Engineering an antibody Fv against an acyl carrier protein

The surface that this antibody Fv covers on an acyl carrier protein from Pseudonocardiaceae is mostly helical, with exposed leucine, methionine and phenylalanine side chains lying among polar and charged ones. None of the binders described here has been made or assayed, so all structures and effects on binding are predictions.

Target sequence: MTTAVSERMQQIREIVCTHLELDDAELTETSDFADDHEADSLSLMDVLAALEKKFGVTIDQAQFARMTNLRAVYEVVSESASW

Starting Fv: VH: EVQLVQSGAEVKKPGESLKISCKGSGYMSLLEAIGWVRQMPGKGLEWMGIISPYYSDKRYSPSFQGQVTISADKSITTAYLQWSSLKASDTAMYYCARGWNRYSPTSQHWGQGTLVTVSS VL: DIVMTQTPLSSPVTLGQPASISCRSSQSLEDSYGSDYLYWLQQRPGQPPRLLIYEASNRASGVPDRFSGSGAGTDFTLKISRVEAEDVGVYYCMQYRRHPLTFGGGTKVEIK

This is the structural model for those sequences.
Amino acid sequence: MTTAVSERMQQIREIVCTHLELDDAELTETSDFADDHEADSLSLMDVLAALEKKFGVTIDQAQFARMTNLRAVYEVVSESASW
Amino acid sequence: EVQLVQSGAEVKKPGESLKISCKGSGYMSLLEAIGWVRQMPGKGLEWMGIISPYYSDKRYSPSFQGQVTISADKSITTAYLQWSSLKASDTAMYYCARGWNRYSPTSQHWGQGTLVTVSS
Amino acid sequence: DIVMTQTPLSSPVTLGQPASISCRSSQSLEDSYGSDYLYWLQQRPGQPPRLLIYEASNRASGVPDRFSGSGAGTDFTLKISRVEAEDVGVYYCMQYRRHPLTFGGGTKVEIK
């Protein structure tokens, strides 16, 4: 994992934890937001908006269904930001 | 352009049911959410809850959980606020608004309000 | 619940003079990267509320620059640099840092 990838993942993690009201220790890369953390569409919409704001990108609304865990969120942001 | 148009004023008696509506006109994103706010006569604002009309996920303020039902019909972009048995203390102005989530913070828009009067 | 306390309850102001409204939250509204989830609303007499300030200091679209927001953490201020007749109404702070969303009690601005 390069320094840039590690920093970007940490930024995404902070946004996710903020809006899902999780401690860092509760969230893993593959834990499911809905099944493991009781997230609903309202919380995930806040995550999406915060990601767009943080990285200055537009995330296609069709990508919302992919945002099921931290790894998937990283992939969506990376594609939208052309990382 | 999105506008929120609420159903007309209601005069009811205690014990009657009521369902008021908030219809979005124009384009609304699948990711938009509608919130409901109560304002009792001469009083401040109270957040009641929020719903995603497309996904039907909703949250209530603890003060209103079990007191009202929030629902939506995504086919007509309409949110609803519903009482099964009205009380005199439900007399208030009820507003709906969009832009309650961070997805659309600069596009917050409010309906015109629905006055509900509950008296014997 | 995060309690939002506004002062003053009423702010009679001479036309053209400044007004200042304080909002204090019972918990920090700041997230881990410095954003404050504090919002200001204006409600003119007989009208629905409208958004003035989002995230403590950003003016919403169409809001005149005589309105400004400041503060961080738990202490926030809304200022009107020169009060105009159209500014009469009740002003509310609002937080959306944690469920449930809560409002301050309101501050009435009126011309004396």

Residues are numbered sequentially along each chain, not by an antibody scheme. Binder residues are labelled heavy or light, and unlabelled residues belong to the target. Each design is compared with the parent sequence, the best one found up to that point.

The first design combines heavy D57N, light S32A and light R97K, and its predicted binding is much weaker. In the parent sequence, heavy D57 in CDR-H2 lies against D40 and L42 and hydrogen-bonds to the backbone and side chain of S41, while the light residues only graze the target. The variant cannot be placed reliably, so its contacts are unknown. Asparagine replaces an acceptor oxygen with a donor group, which may suit S41 less well, but its effect is not isolated. The starting sequence is retained.

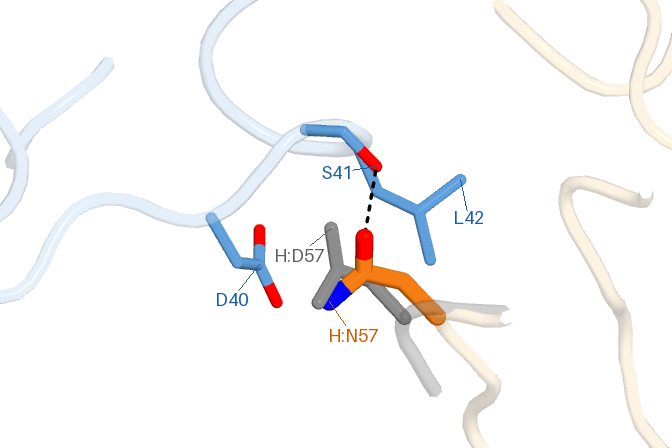
Heavy D57N beside D40, S41 and L42, with the old side chain in gray, the new one in orange and target residues in blue. Here and below, any dashes link polar atoms that lie close in one sampled model; the text follows the consensus of the predictions, so the two can differ.

Heavy S29H, heavy N101I and light H99Y together are predicted to strengthen binding. Histidine at heavy 29 in CDR-H1 keeps the serine's hydrogen bond to Q61 and also rests against that residue. Heavy 101 in CDR-H3 loses its faint contact with M45 and D46, while light Y99 in CDR-L3 just reaches L42 and D46. Elsewhere, light Y33 gains contact with T18 and heavy R59 loses its packing with L42. These small shifts point to no single cause. This design becomes the parent sequence.

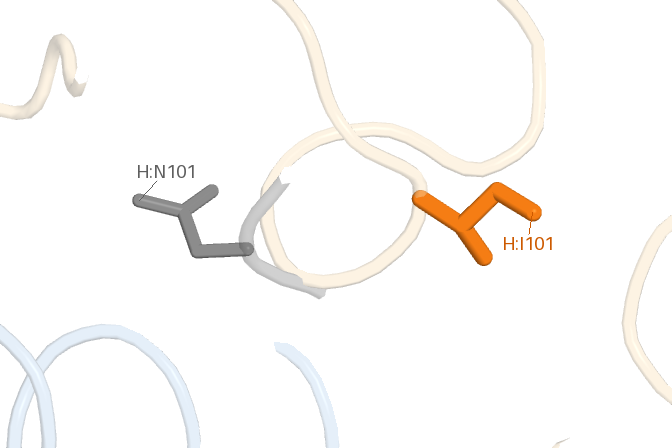
Heavy N101I, with the old binder laid onto the new pose and no target residue close enough to draw.

With heavy H29S, heavy A33V and heavy S104R, predicted affinity increases. The restored serine still hydrogen-bonds to Q61. Valine at heavy 33 in CDR-H1 packs against L42, which the smaller alanine scarcely reaches, and heavy R59 regains its contact with that leucine. In CDR-H3, heavy S104 has no lasting partner, whereas the long, positive arginine forms a salt bridge with E52. Both the nonpolar packing and the charge pairing plausibly contribute, and all three substitutions are carried forward.

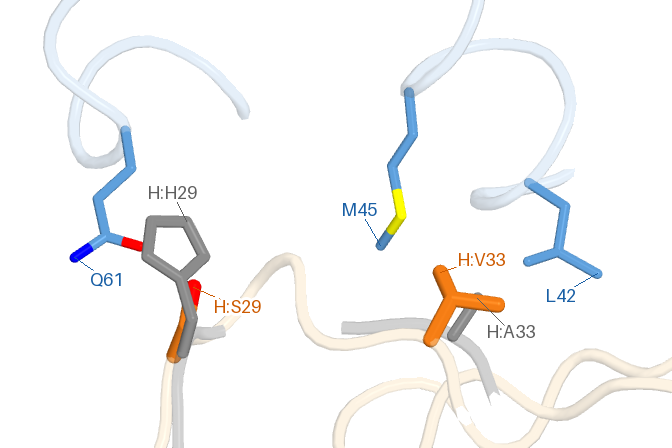
Heavy H29S and heavy A33V with L42, M45 and Q61.

The combination of heavy D57N, heavy I101L and heavy R104S is predicted to be very harmful. Heavy N57 keeps the hydrogen bonds to S41 and the contact with L42. It no longer puts a negative charge near D40, but it also stops packing there. Heavy L101 meets M45 more fully than isoleucine does, while heavy S104 gives up the salt bridge to E52 and only brushes A49. The lost bridge, the lost carboxylate at heavy 57, or both may outweigh the gains. The parent sequence stands.

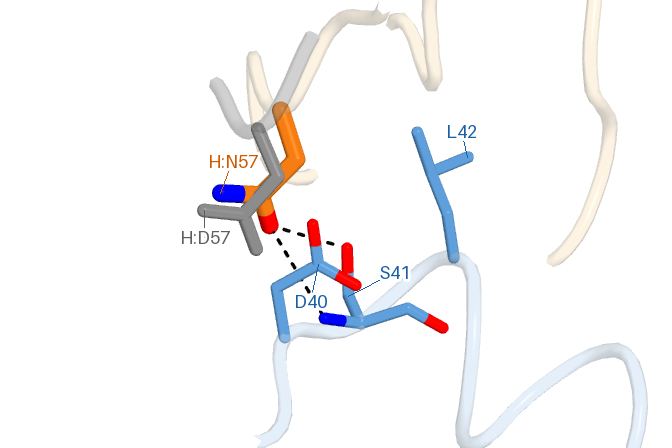
Heavy D57N with D40, S41 and L42.

A design with heavy S29F, heavy I101L and light E30Q has lower predicted affinity and is set aside. Phenylalanine has no hydroxyl to replace the serine's hydrogen bond, and it makes only glancing contact with Q61. Heavy L101 again sits against M45, and light 30 has no steady contact in either form. The missing bond to Q61 is the most visible explanation, though the leucine could also carry a cost.

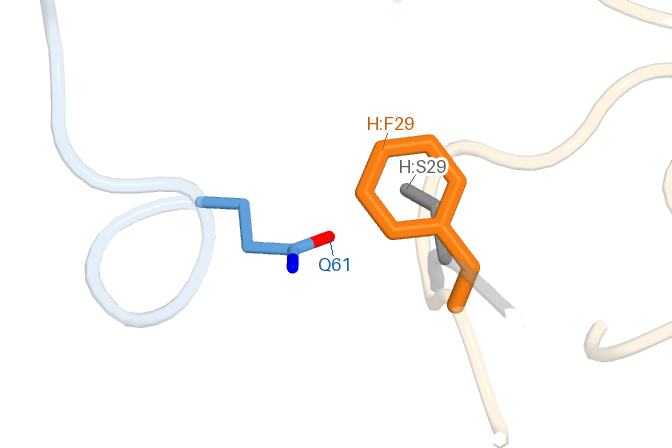
Heavy S29F beside Q61.

Heavy L30K, heavy P105L and light Y33D are jointly predicted to be helpful. Light 33 in CDR-L1 exchanges a tyrosine contact with I15 for a salt bridge to K53, and light Y37 gains a hydrogen bond to the same lysine. Heavy 30 still only skims M45 and Q61, and heavy 105 still has no steady partner. Heavy I101 now packs against M45, while heavy R102 loses its packing and salt bridge with D46. Surrounding the positive K53 with oxygen atoms is a likely benefit, although removing a proline may also let CDR-H3 settle differently. This design is the new parent sequence.

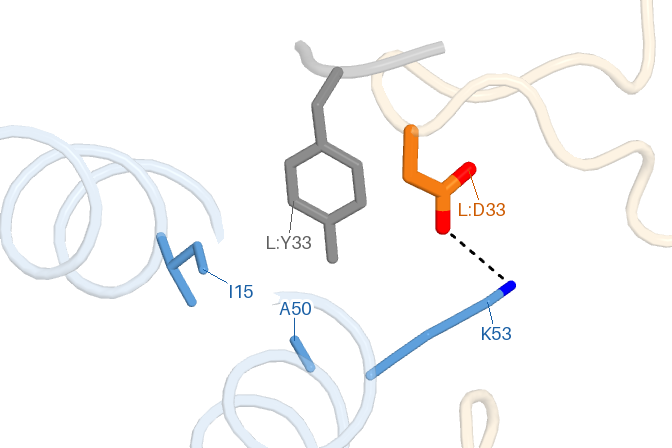
Light Y33D with I15, A50 and K53.

When heavy Y55G, heavy D57N and heavy R102N are introduced, predicted affinity decreases sharply. The ring of heavy Y55 in CDR-H2 covers S41, M45 and F64, and glycine has no side chain to take its place. The bonding partner of S41 at heavy 57 changes at the same time, whereas heavy R102 has only marginal contacts with H19 and D46 to lose. No dependable complex emerges, so blaming the CDR-H2 substitutions is an inference from the old contacts. None of the three is kept.

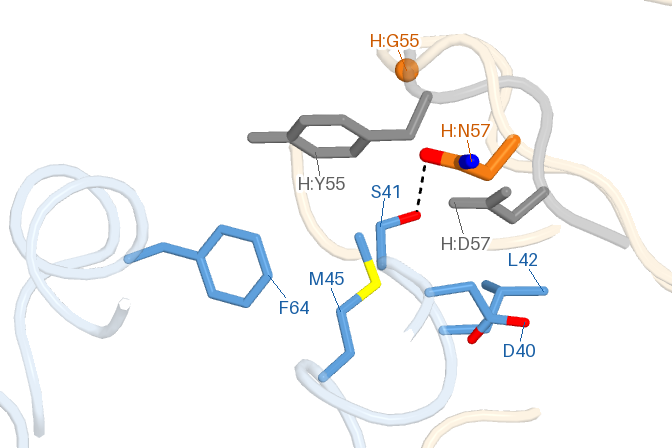
Heavy D57N and heavy Y55G with D40, S41, L42, M45 and F64.

Heavy I50V, heavy D57K and light E55Q are predicted to weaken binding greatly and are discarded. The variant's position on the target is uncertain, but each substitution alters an existing contact. Valine shortens a side chain that lies against L42. Lysine might seem a good neighbour for D40, yet it cannot accept hydrogen bonds from S41 as aspartate can. Glutamine at light 55 in CDR-L2 removes the charge that pairs with K53.

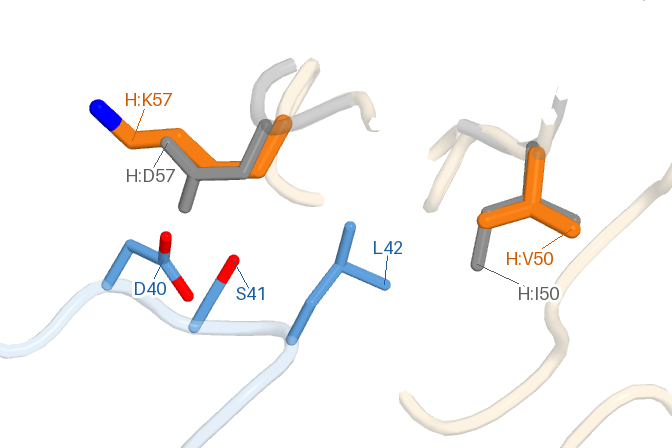
Heavy D57K and heavy I50V with D40, S41 and L42.

For heavy K30Y, heavy Y55V and heavy K58V, predicted binding is far weaker. Heavy Y30 reaches L48, D60, Q61 and F64 and hydrogen-bonds to the backbone of I59, while heavy S52 and heavy Y54 gain contacts with M45 and Q61, respectively. However, heavy V55 retains only S41, losing M45 and F64. Q61 also loses its hydrogen bonds with heavy Y27 and heavy S29 and its packing with heavy L31. Heavy 58 stays peripheral. The new contacts apparently do not repay those lost, and the parent sequence is unchanged.

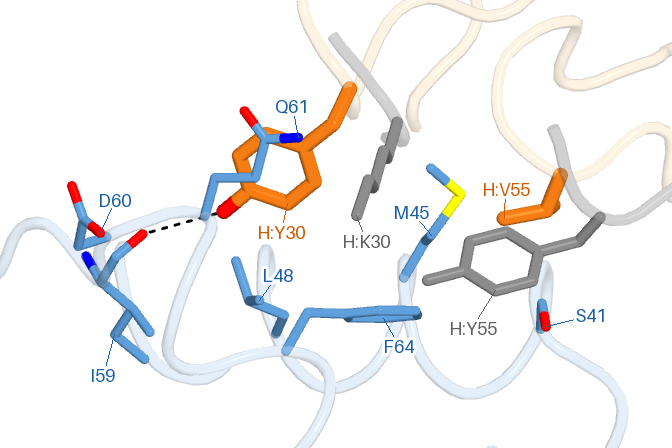
Heavy K30Y and heavy Y55V with S41, M45, L48, I59, D60, Q61 and F64.

The next design carries heavy K30S, heavy L31F and heavy R59Y, and its predicted affinity is lower. Heavy F31 keeps the leucine's contacts with M45, Q61 and F64 and adds L48, while heavy 30 hardly engages the target either way. Tyrosine at heavy 59 in CDR-H2 loses the arginine's salt bridge to D40, its hydrogen bond to S43 and most of its contact with L42. That loss probably outweighs the new bonds from heavy R102 and light Y99 to D46 and from heavy R104 to the I59 backbone. The design is dropped.

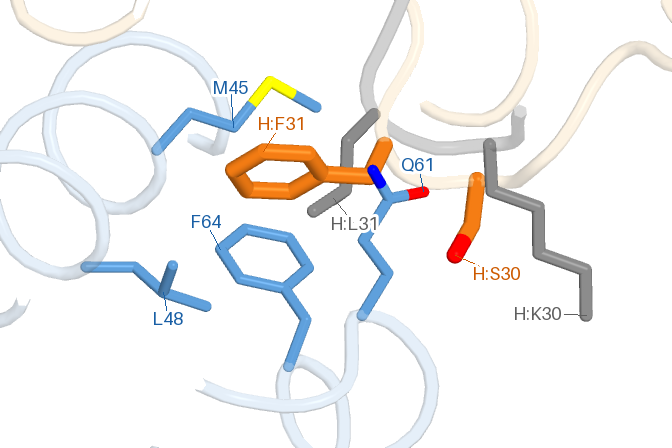
Heavy L31F and heavy K30S with M45, L48, Q61 and F64.

Combining heavy L31F with heavy R59V and light Y37W is predicted to be strongly harmful. The phenylalanine again adds L48 and heavy R102 again pairs with D46, but the short, nonpolar valine cannot bond to D40 or S43. Light W37 leans against K53 without the tyrosine's hydrogen bond, and heavy Y27 loses its bond to Q61. Extra aromatic surface seems a poor exchange for these polar interactions, and the parent sequence stays.

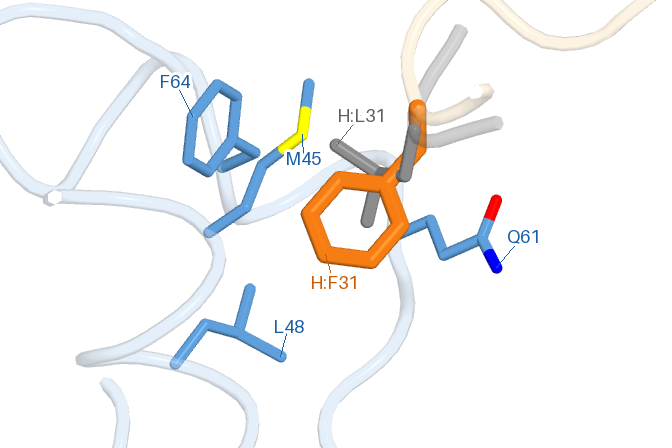
Heavy L31F with M45, L48, Q61 and F64.

Heavy S29M, heavy I101V and heavy R102N give weaker predicted binding and are not adopted. Heavy V101 preserves the contact with M45, and heavy 102 remains loosely engaged. Methionine at heavy 29, like phenylalanine earlier, makes no hydrogen bond to Q61. The bond from heavy Y27 to Q61 and the salt bridge from light D33 to K53 also disappear, so the cost may be spread across the interface.

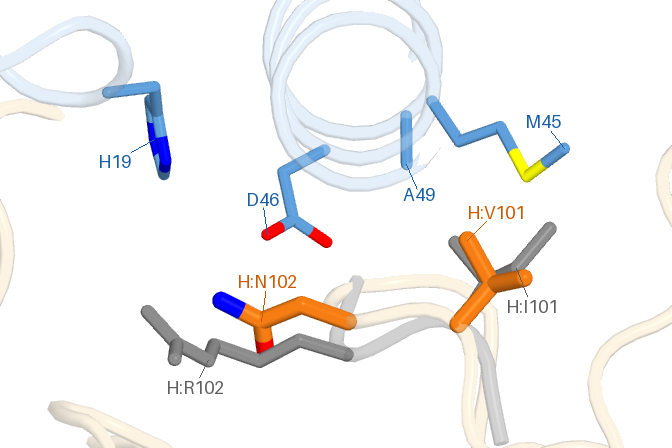
Heavy I101V and heavy R102N with H19, M45, D46 and A49.

With heavy S29H, heavy R59P and light Y37Q, predicted affinity is much lower, and no binding arrangement can be assigned with confidence. Histidine at heavy 29 appears in an earlier favorable design, so the other substitutions are likelier causes. Proline cannot reproduce the arginine's bonds to D40 and S43 and may distort the backbone, while glutamine may not reach K53 as light Y37 does. The parent sequence is retained.

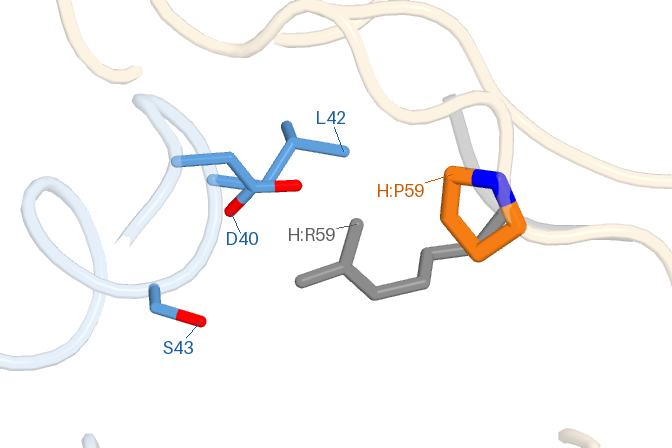
Heavy R59P with D40, L42 and S43, the variant laid onto the earlier design's pose.

Heavy Y55I, heavy Y103Q and heavy R104H are predicted to weaken binding severely. In the parent sequence, heavy Y55 covers S41, M45 and F64. Heavy Y103 hydrogen-bonds to H19 and lies over H19, A49 and A50, and heavy R104 rests on A49 while pairing with E52. The variant has no reliable modelled placement, but losing both tyrosine rings and exchanging arginine for a shorter, mostly neutral histidine could account for the result. These substitutions are left behind.

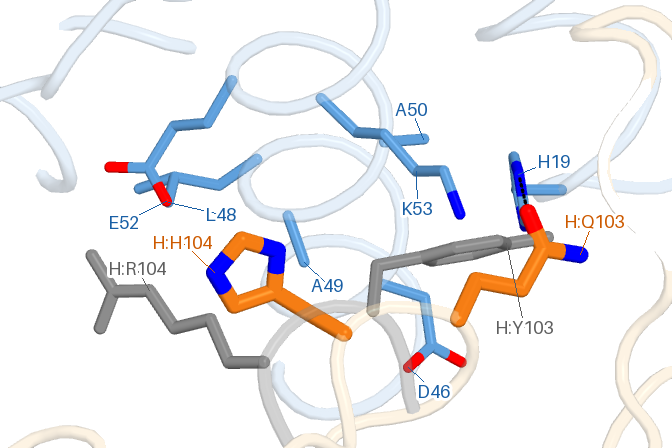
Heavy Y103Q and heavy R104H with H19, A49, A50, E52 and neighbouring target residues.

For heavy L31Y, heavy D57G and heavy R59D, predicted affinity decreases steeply. Heavy Y31 loses the leucine's close fit with M45, Q61 and F64 and only skims the helix from M45 to E52. Heavy G57 gives up the hydrogen bonds to S41. Heavy D59 loses the bonds to D40 and S43 and carries the same charge as D40. A new contact between heavy S52 and M45 appears to be little compensation, and the parent sequence stands.

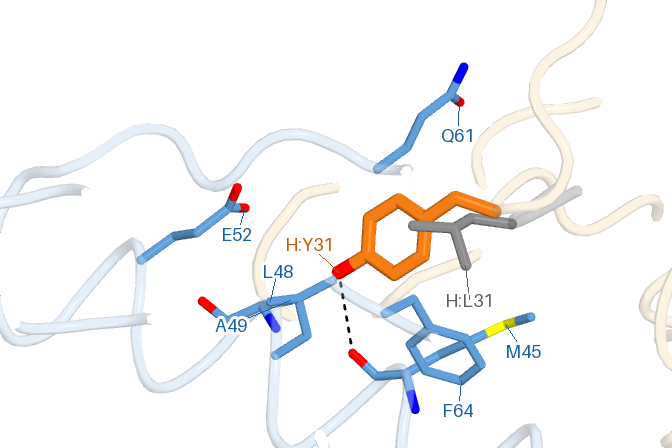
Heavy L31Y with M45, L48, A49, E52, Q61 and F64.

The best design overall is therefore the one that introduces heavy L30K, heavy P105L and light Y33D, and that inherits heavy A33V, heavy N101I, heavy S104R and light H99Y. Its predicted binding is much stronger than that of the starting Fv, and its interface is modelled with confidence.

Final Fv: VH: EVQLVQSGAEVKKPGESLKISCKGSGYMSKLEVIGWVRQMPGKGLEWMGIISPYYSDKRYSPSFQGQVTISADKSITTAYLQWSSLKASDTAMYYCARGWIRYRLTSQHWGQGTLVTVSS VL: DIVMTQTPLSSPVTLGQPASISCRSSQSLEDSDGSDYLYWLQQRPGQPPRLLIYEASNRASGVPDRFSGSGAGTDFTLKISRVEAEDVGVYYCMQYRRYPLTFGGGTKVEIK

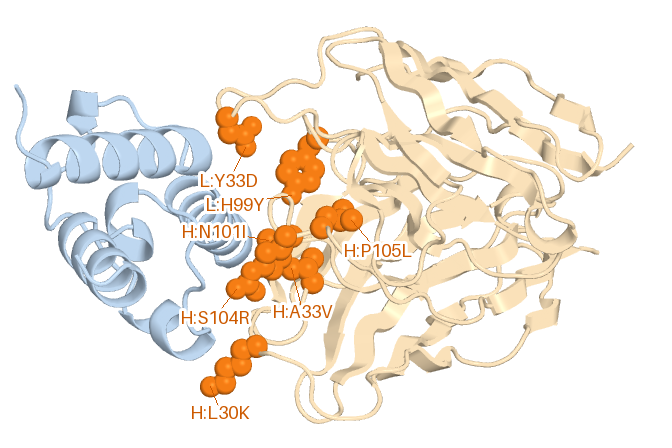
The whole final complex, with the target in pale blue, the binder in pale orange and side chains that differ from the start as orange spheres.

The predictions favor a binder that covers this target's nonpolar residues and supplies matching partners for the polar ones around them. Leucine at heavy 31 and tyrosine at heavy 55 cover M45 and F64, with isoleucine at heavy 101 also meeting M45. Aliphatic side chains at heavy 33 and heavy 50 fit against L42, and tyrosine at heavy 103 spans H19, A49 and A50. Among the polar positions, the favored choices are aspartate at heavy 57 for S41, arginine at heavy 59 for D40 and S43, arginine at heavy 104 for E52, and hydrogen-bonding side chains at heavy 27 and heavy 29 for Q61. K53 is met by acidic residues at light 33 and light 55 and by hydrogen bonds from light S35 and light Y37.

Because the substitutions come in groups, these preferences remain inferences. The predictions argue most consistently against replacing heavy Y55, heavy R59 or heavy D57, even though the aspartate sits near a like charge. They also disfavor nonpolar residues at heavy 29, and added bulk that comes at the expense of established hydrogen bonds and salt bridges.